# Minibinder variants against 5-hydroxyisourate hydrolase

Target, bacterial 5-hydroxyisourate hydrolase: MSGLTTHILDQASGKPAAGVGVRVSRRDGEQTQWLAELRTDADGRARLVAGEDLAVGGYRLEFAIGDHFKASGLPVSDPPFLDVVVIDFAVSNLDQHWHVPLLVSPYGYSTYRGS

Starting binder: SEREREVARLDEEFFRALPRISVRRLRELAAEVERRAAGYGVDLAPGPDEETAGDLIPYLKEIQQWFIYRVAKQGKDAVRVQRQLVRAAERLAQ

Here is the predicted structure of the unmutated complex.
């Protein structure tokens, strides 16, 4: 039921962004503790933290977007405008699922909290 | 391919309409995408807890893009479906 998930959608191609590296960290003040490094699946999804391992507190997600667009063959700048996209957020309770997607193009992105 | 370029063009039209749509109508548009996706057997991401424009717009981008991608993977006419969604969005933006 609970847990932390993401879904990366490449708005330039209209396809999910498969194989994208994602780093997950806990935040404690100004310090971070790396929890995991994983890649999105064929549907552009990843379960970042299993529900039993999710804790209240700060998290950081780091998405390797520059590498993704370079591999896509799209004409992007060098260096890429978006390299690593970082989302810092907080889990305030464990009574719900936490979905933090990334809707991304070479020059912009957005996210929202889903449950 | 030519179909992929048309899909990308229609995605841009859909996205461009969203900021012009009221919050109430954004929820209506999301419900339309949800209903259509159910008809195709496509599971969508969970929606936002709050239904502000700031939450609904990226949600709509996610579910619309995913839905159209899945329609295409089913071998169905994704361009036609997406054009219908673009028309719905433009109507709600008026």
């Amino acid at each position: 039921m609970s847990g932390l998930t993401t879904h990366i959608l490449d708005q330039a191609s209209g396809k999910p962004a498969a194989g994208v590296g994602v780093r997950v960290s806990r935040r404690d003040g100004e310090q971070t503790q790396w929890l995991a490094e994983l890649r999105t699946d064929a549907d552009g999804r990843a379960r970042l933290v299993a529900g039993e391992d999710l804790a209240v507190g700060g998290y950081r997600l780091e998405f390797a977007i520059g590498d993704h667009f370079k591999a896509s063959g799209l004409p992007v700048s060098d260096p890429p405008f978006l390299d690593v996209v970082v989302i810092d957020f907080a889990v305030s309770n464990l009574d719900q699922h936490w979905h933090v997607p990334l809707l991304v193009s070479p020059y912009g992105y957005s996210t929202y909290r889903g449950s | 391919s030519e179909r992929e370029r048309e899909v990308a063009r229609l995605d841009e039209e859909f996205f461009r309409a969203l900021p012009r749509i009221s919050v109430r109508r954004l929820r209506e548009l999301a419900a339309e995408v949800e209903r259509r996706a159910a008809g195709y057997g496509v599971d969508l991401a969970p929606g936002p807890d709050e239904e502000t424009a700031g939450d609904l717009i990226p949600y709509l981008k996610e579910i619309q893009q995913w839905f159209i991608y899945r329609v295409a993977k089913q071998g169905k006419d994704a361009v036609r479906v997406q054009r219908q969604l673009v028309r719905a969005a433009e109507r709600l933006a008026q």

All structures and binding effects described here are computed predictions, not measurements.

## Candidate 1: E62Y+W66H

What happens when the binder's third helix takes tyrosine at position 62 and histidine at 66?

Prediction: This candidate is predicted to bind worse than the starting design, which is kept. There, binder Glu62 hydrogen-bonds to target His7, His99 and Tyr112, while binder Trp66 rests against target His7 and Asp43. The variant cannot be placed reliably on the target, so its contacts offer no explanation.

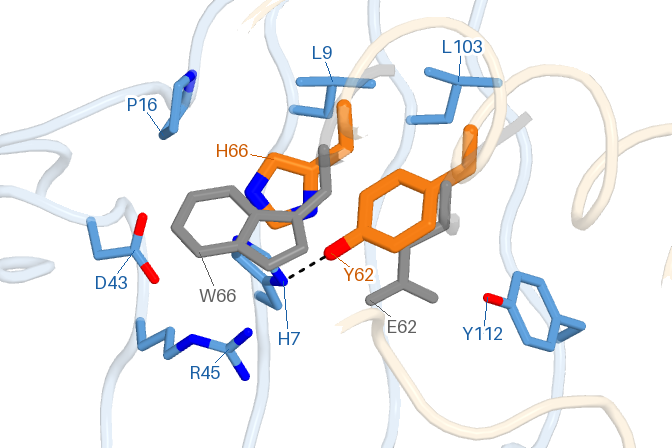
E62Y+W66H near target His7, Leu9, Asp43 and Tyr112, with old side chains in gray, new ones in orange and target residues in blue. Only one of the repeated predictions is pictured each time, with dashes for its possible hydrogen bonds; the description keeps to bonds found in a majority of the models.

## Candidate 2: D11R+E62F

How does the binder fare with arginine at 11, in its first helix, and phenylalanine at 62?

Prediction: Predicted binding is greatly improved, and both mutations are carried forward. Binder Phe62 gives up the glutamate's hydrogen bonds and sits among target His7, Leu9, Pro101, Leu102, Leu103 and Tyr112. This largely nonpolar pocket plausibly suits a ring better than a charge. Binder Arg11 hydrogen-bonds to the backbone of target Gln11, whereas the aspartate only grazed target Gly14. Neither mutation can be credited alone.

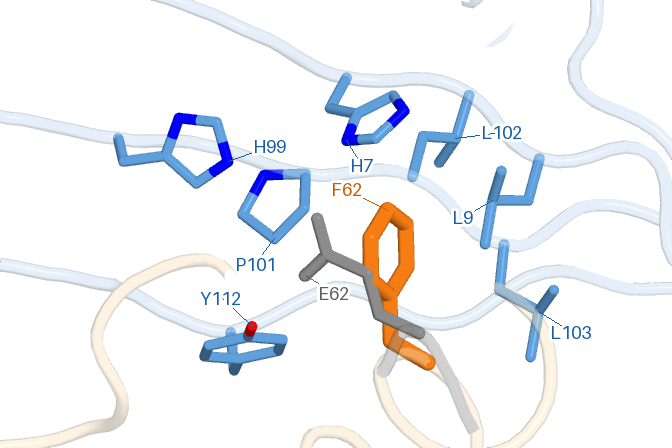
E62F among target His7, Leu9, His99, Pro101, Leu102, Leu103 and Tyr112.

## Candidate 3: E4V+A45L

What do valine in the first helix and leucine in the binder's loop do?

Prediction: The pair is expected to reduce affinity relative to the best design so far and is dropped. Binder Val4 loses the glutamate's marginal contact with target Lys15. Binder Leu45 meets target His99 more fully than alanine does, but nearby binder Asp49 loses its bonds to target Arg113 and Ser115, suggesting that the loop is disturbed.

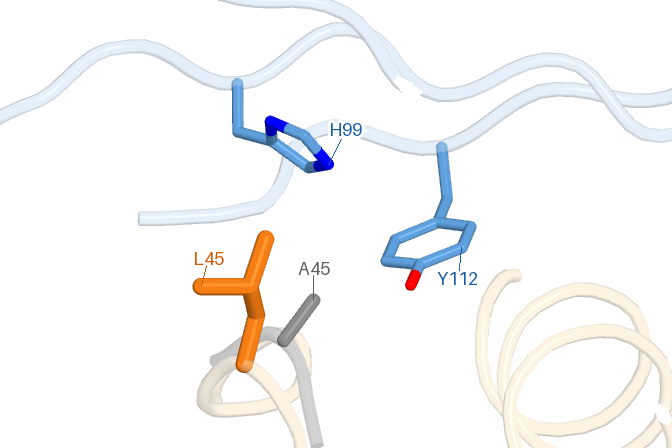
A45L beside target His99 and Tyr112.

## Candidate 4: D49A+Q65V

What if polar side chains in the loop and third helix become small and nonpolar?

Prediction: This candidate is predicted to bind better and becomes the best design so far. Binder Ala49 trades a salt bridge to target Arg113 and a hydrogen bond to target Ser115 for a backbone-to-backbone bond and close contact with that arginine. Binder Val65 loses the glutamine's hydrogen bond to the backbone of target Asp10 but stays against target Leu9 and Gly14. Burying fewer polar atoms may repay the lost bonds.

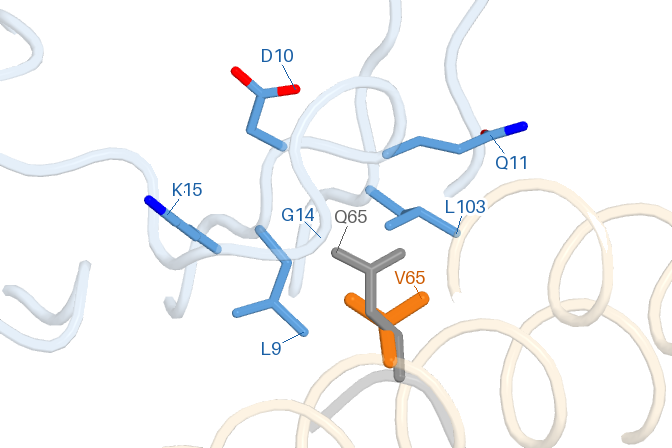
Q65V with target Leu9, Asp10, Gly14 and Leu103.

## Candidate 5: R11N+F15D+Y69E

How does asparagine at 11 work alongside acids at 15 and 69?

Prediction: The calculation strongly disfavors this set, and it is not kept. Binder Asn11 retains the hydrogen bond to target Gln11's backbone but loses the arginine's second one, to target Ala12. Binder Asp15 hydrogen-bonds to target Gln11 and leaves target Leu103. Binder Glu69 still lies along target Lys15 and Pro16, though without a ring. Reduced nonpolar contact may contribute to the decline.

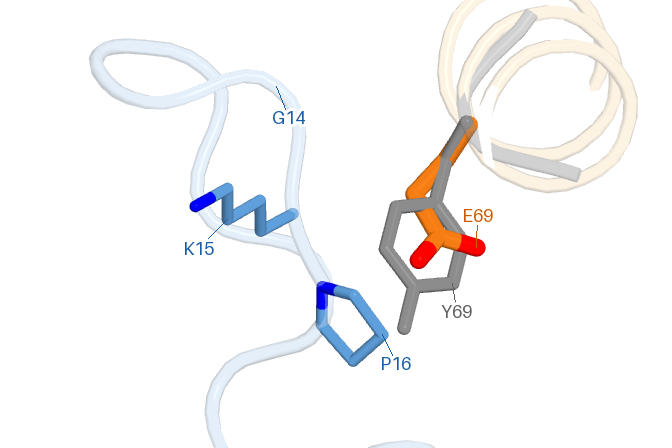
Y69E next to target Gly14, Lys15 and Pro16.

## Candidate 6: E4K+F62Y

What follows from reversing the charge at 4 and adding a hydroxyl at 62?

Prediction: Predicted binding is sharply reduced, so the best design so far stands. Binder Lys4 brings a positive charge close to target Lys15. Binder Tyr62 hydrogen-bonds to the side chain and backbone of target His7 but loses target Leu103. Charge repulsion and the cost of burying a hydroxyl could both outweigh the new bonds.

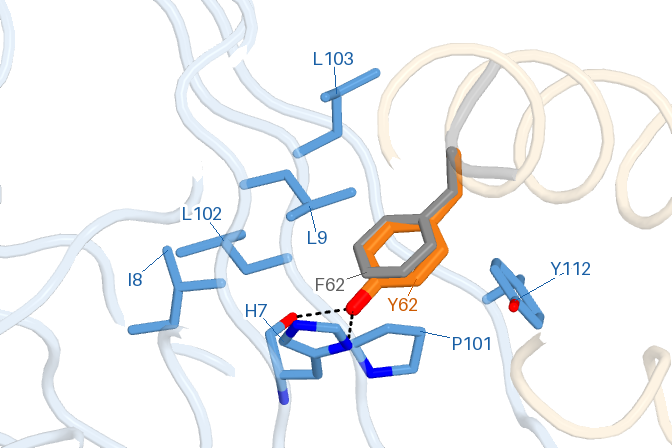
F62Y among target His7, Leu9, Pro101, Leu103 and Tyr112.

## Candidate 7: R11K+F62Y+W66N

How does tyrosine at 62 fare with lysine at 11 and asparagine at 66?

Prediction: These mutations are predicted to destabilize the complex greatly and are discarded. Binder Tyr62 again bonds to target His7, now losing both Leu102 and Leu103 of the target. Of the tryptophan's partners, target His7, Leu9 and Asp43, binder Asn66 keeps only the leucine. Binder Lys11 lacks the bond to target Ala12. The pocket and its rim appear less well covered.

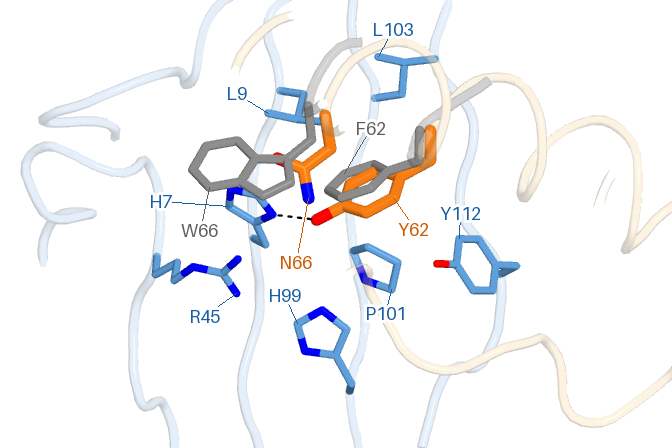
F62Y+W66N with target His7, Leu9, Pro101, Leu103 and Tyr112.

## Candidate 8: E12A+F15D

What happens when the first helix carries alanine at 12 and aspartate at 15?

Prediction: Predicted binding is essentially unchanged, and the pair is not adopted. Binder Ala12 loses only a faint contact with target Gln11. Binder Asp15 replaces the ring's contacts with a hydrogen bond to that glutamine, while binder Val65 picks up target Leu103. This suggests that F15D alone does not account for candidate 5's result.

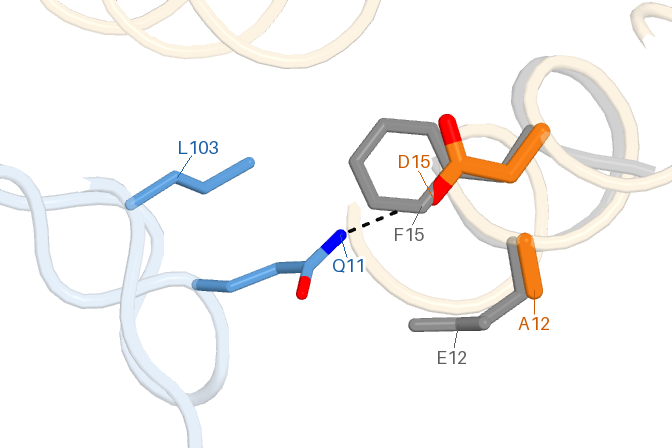
E12A+F15D near target Gln11 and Leu103.

## Candidate 9: W66T+Y69W

What if the binder's tryptophan moves to 69, leaving threonine at 66?

Prediction: The variant is predicted to bind far worse and is set aside. Binder Trp69 touches the same target residues as the tyrosine, Lys15 and Pro16. Binder Thr66 loses target His7 and Asp43 and scarcely reaches target Leu9. Removing the large ring at 66 is the likelier cause, though it is not tested alone.

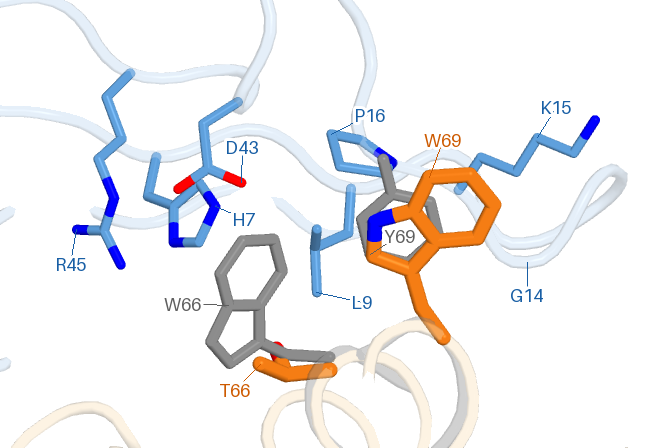
W66T+Y69W with target His7, Leu9, Lys15, Pro16 and Asp43.

## Candidate 10: F15L+P46H+F62V

How does the binder respond when two phenylalanines turn aliphatic and a loop proline becomes histidine?

Prediction: Affinity is expected to fall steeply, and none of the three is retained. The modelled placement is too uncertain to show new contacts. In the best design so far, binder Phe15 meets target Gln11 and Leu103, and binder Pro46 meets target Ser115. Valine may be too small for the pocket around binder Phe62, but that is an inference.

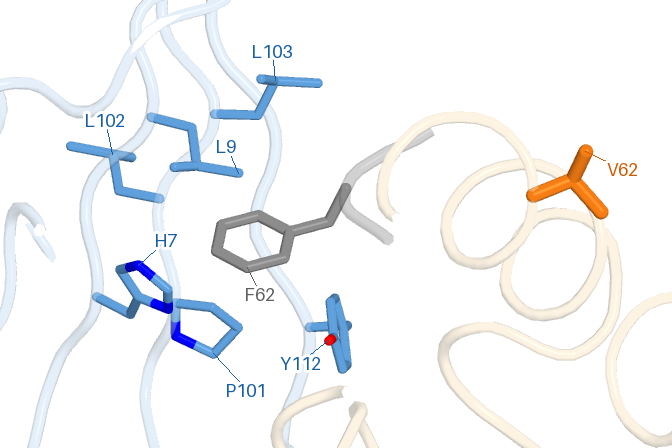
F62V laid onto the earlier design's pose, near target His7, Leu9, Pro101 and Leu103.

## Candidate 11: R11T+F15I+P58W

What comes of branched residues at 11 and 15 with tryptophan at 58?

Prediction: This combination is heavily disfavored by the calculation and is dropped. In the third helix, binder Trp58 adds target Pro101, Ser110 and Thr111 to the proline's contact with target Tyr112, hydrogen-bonding to the serine. However, binder Thr11 loses the arginine's bonds to the target backbone, binder Ile15 loses target Leu103, and binder Ala49 parts from target Arg113. The bulky ring may gain its contacts at its neighbors' expense.

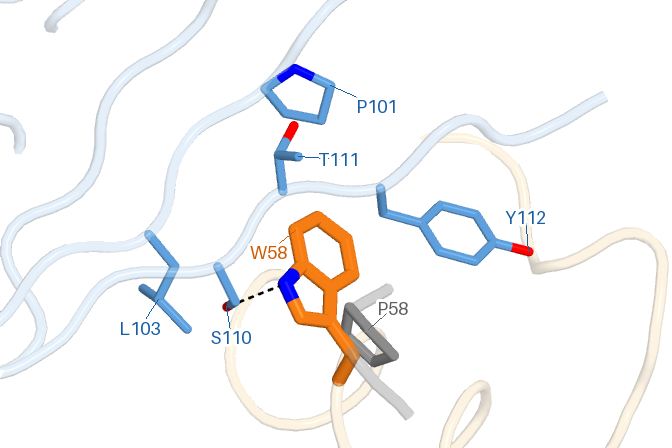
P58W beside target Pro101, Ser110, Thr111 and Tyr112.

## Candidate 12: P46I+K61R

What is the effect of isoleucine at loop position 46 and arginine at helix position 61?

Prediction: Predicted binding stays about level, and the best design so far is retained. Binder Ile46 rests against target Ser115 as the proline does. Binder Arg61 makes less contact with target Leu103 than the lysine, but binder Val65 now reaches that leucine, perhaps compensating.

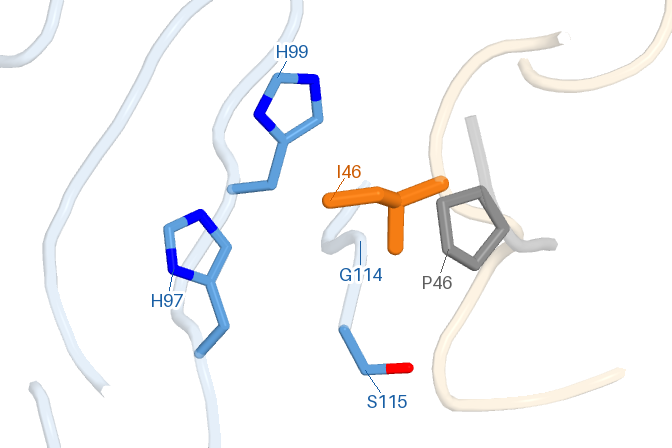
P46I near target His97, His99, Gly114 and Ser115.

## Candidate 13: F62I+W66E

How do isoleucine and glutamate compare with the rings at 62 and 66?

Prediction: They are expected to reduce affinity substantially, so the rings stay. Binder Ile62 remains in the pocket but loses target His7 and Leu102. Binder Glu66 touches target His7 and forms a salt bridge with target Arg45, while losing target Leu9 and Asp43. The charge pair apparently cannot replace the broad aromatic surfaces.

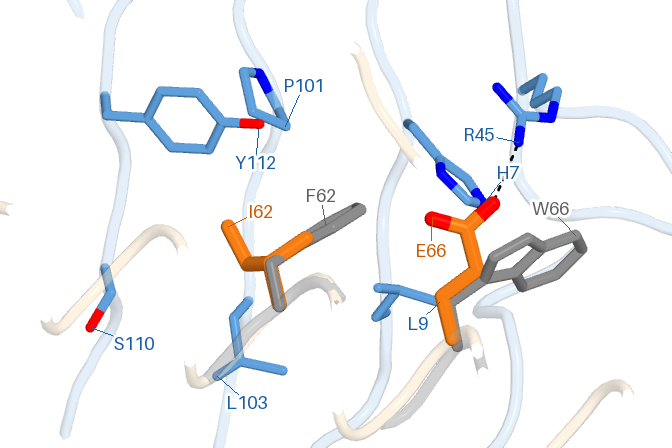
F62I+W66E with target His7, Leu9, Arg45, Pro101 and Leu103.

## Candidate 14: V23P+D55S+A78P

What do prolines in the second and fourth helices do, together with serine at 55?

Prediction: The three mutations are predicted to stabilize the complex, and all are carried forward. Their own contacts do not explain why. Binder positions 23 and 78 have no lasting contact with the target before or after, and binder Ser55, like the aspartate, only brushes target Tyr112. Binder Pro46 gains contacts with target His99 and Gly114 and a backbone hydrogen bond to target Tyr112, so the effect may be indirect.

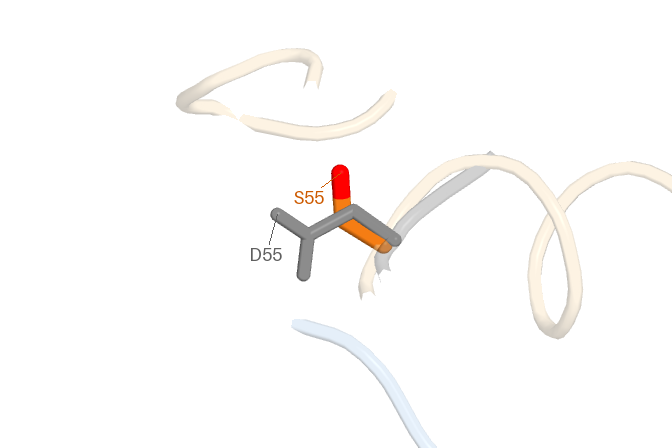
D55S, with no target residue close enough to be drawn.

## Candidate 15: F15G+P48W

What happens with glycine at 15 and tryptophan at loop position 48?

Prediction: Predicted binding is much reduced from the best design so far, and both are rejected. No dependable arrangement of the complex emerges. Beforehand, binder Phe15 covers target Gln11 and Leu103, and binder Pro48 lies against target Tyr112. Glycine might loosen the helix, and tryptophan might reshape the loop, but neither idea can be checked here.

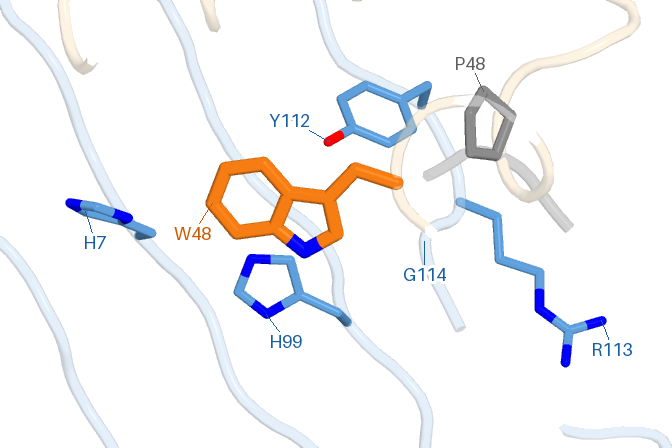
P48W laid onto the earlier design's pose, near target His99, Tyr112 and Arg113.

## Candidate 16: S55Q+Y59I+F62Y

How does the third helix fare with glutamine at 55, isoleucine at 59 and tyrosine at 62?

Prediction: This candidate is predicted to bind much worse and is not kept. Binder Gln55 and Ile59 both contact target Tyr112, but binder Pro46 loses its hydrogen bond to it and binder Pro48 its contact. Binder Gly47 also loses its backbone bond to target Ser115. Binder Tyr62 again bonds to target His7 and gives up target Leu103, suggesting that the hydroxyl shifts the ring unfavorably.

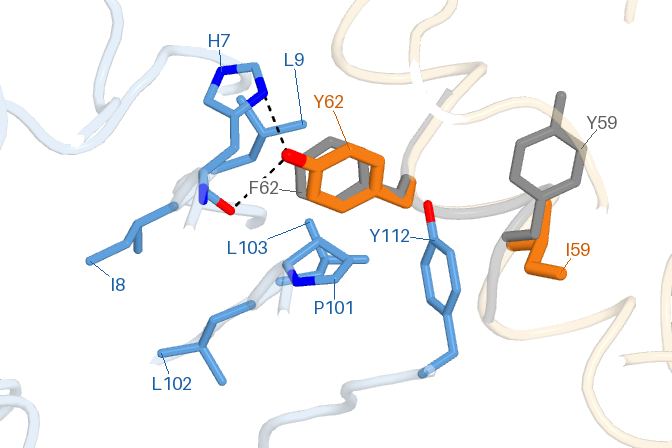
Y59I+F62Y with target His7, Leu9, Pro101, Leu103 and Tyr112.

## What does this target want from a binder?

The best design overall is candidate 14, which carries D11R+V23P+D49A+D55S+E62F+Q65V+A78P and is predicted to bind far better than the start, with a confidently modelled interface.

Its sequence: SEREREVARLREEFFRALPRISPRRLRELAAEVERRAAGYGVDLAPGPAEETAGSLIPYLKFIQVWFIYRVAKQGKDPVRVQRQLVRAAERLAQ

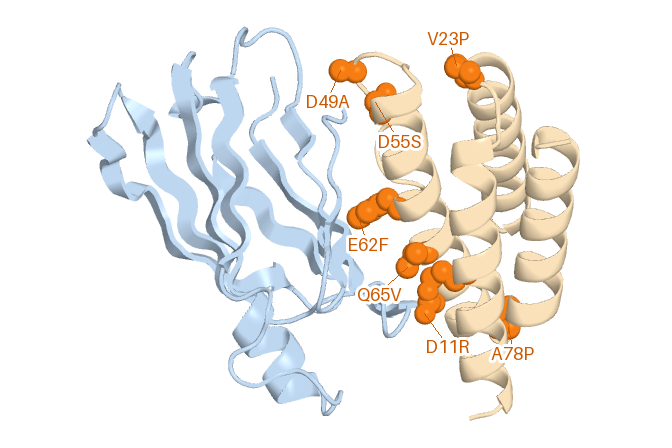
The whole final complex, with the target in pale blue, the binder in pale orange and side chains that differ from the start as orange spheres.

The predictions favor a nonpolar, aromatic face on the binder's third helix. Phenylalanine at 62 fills the pocket formed by target His7, Leu9 and Pro101 to Leu103. Beside it, valine at 65 and tryptophan at 66 cover target Leu9, and tyrosine at 69 lies along target Lys15 and Pro16.

Around this core they favor hydrogen bonds to the target's backbone: arginine at binder position 11 reaching target Gln11 and Ala12, and a compact binder loop, Pro46 to Ala49, following target Tyr112 to Ser115. Binder positions 12, 15, 46 and 61 tolerate some substitutions.

The calculation disfavors every candidate with tyrosine or an aliphatic residue at 62, or a smaller residue at 66, although each also carries other mutations. In these predictions, an added hydrogen bond or salt bridge does not make up for a poorer fit at those two positions.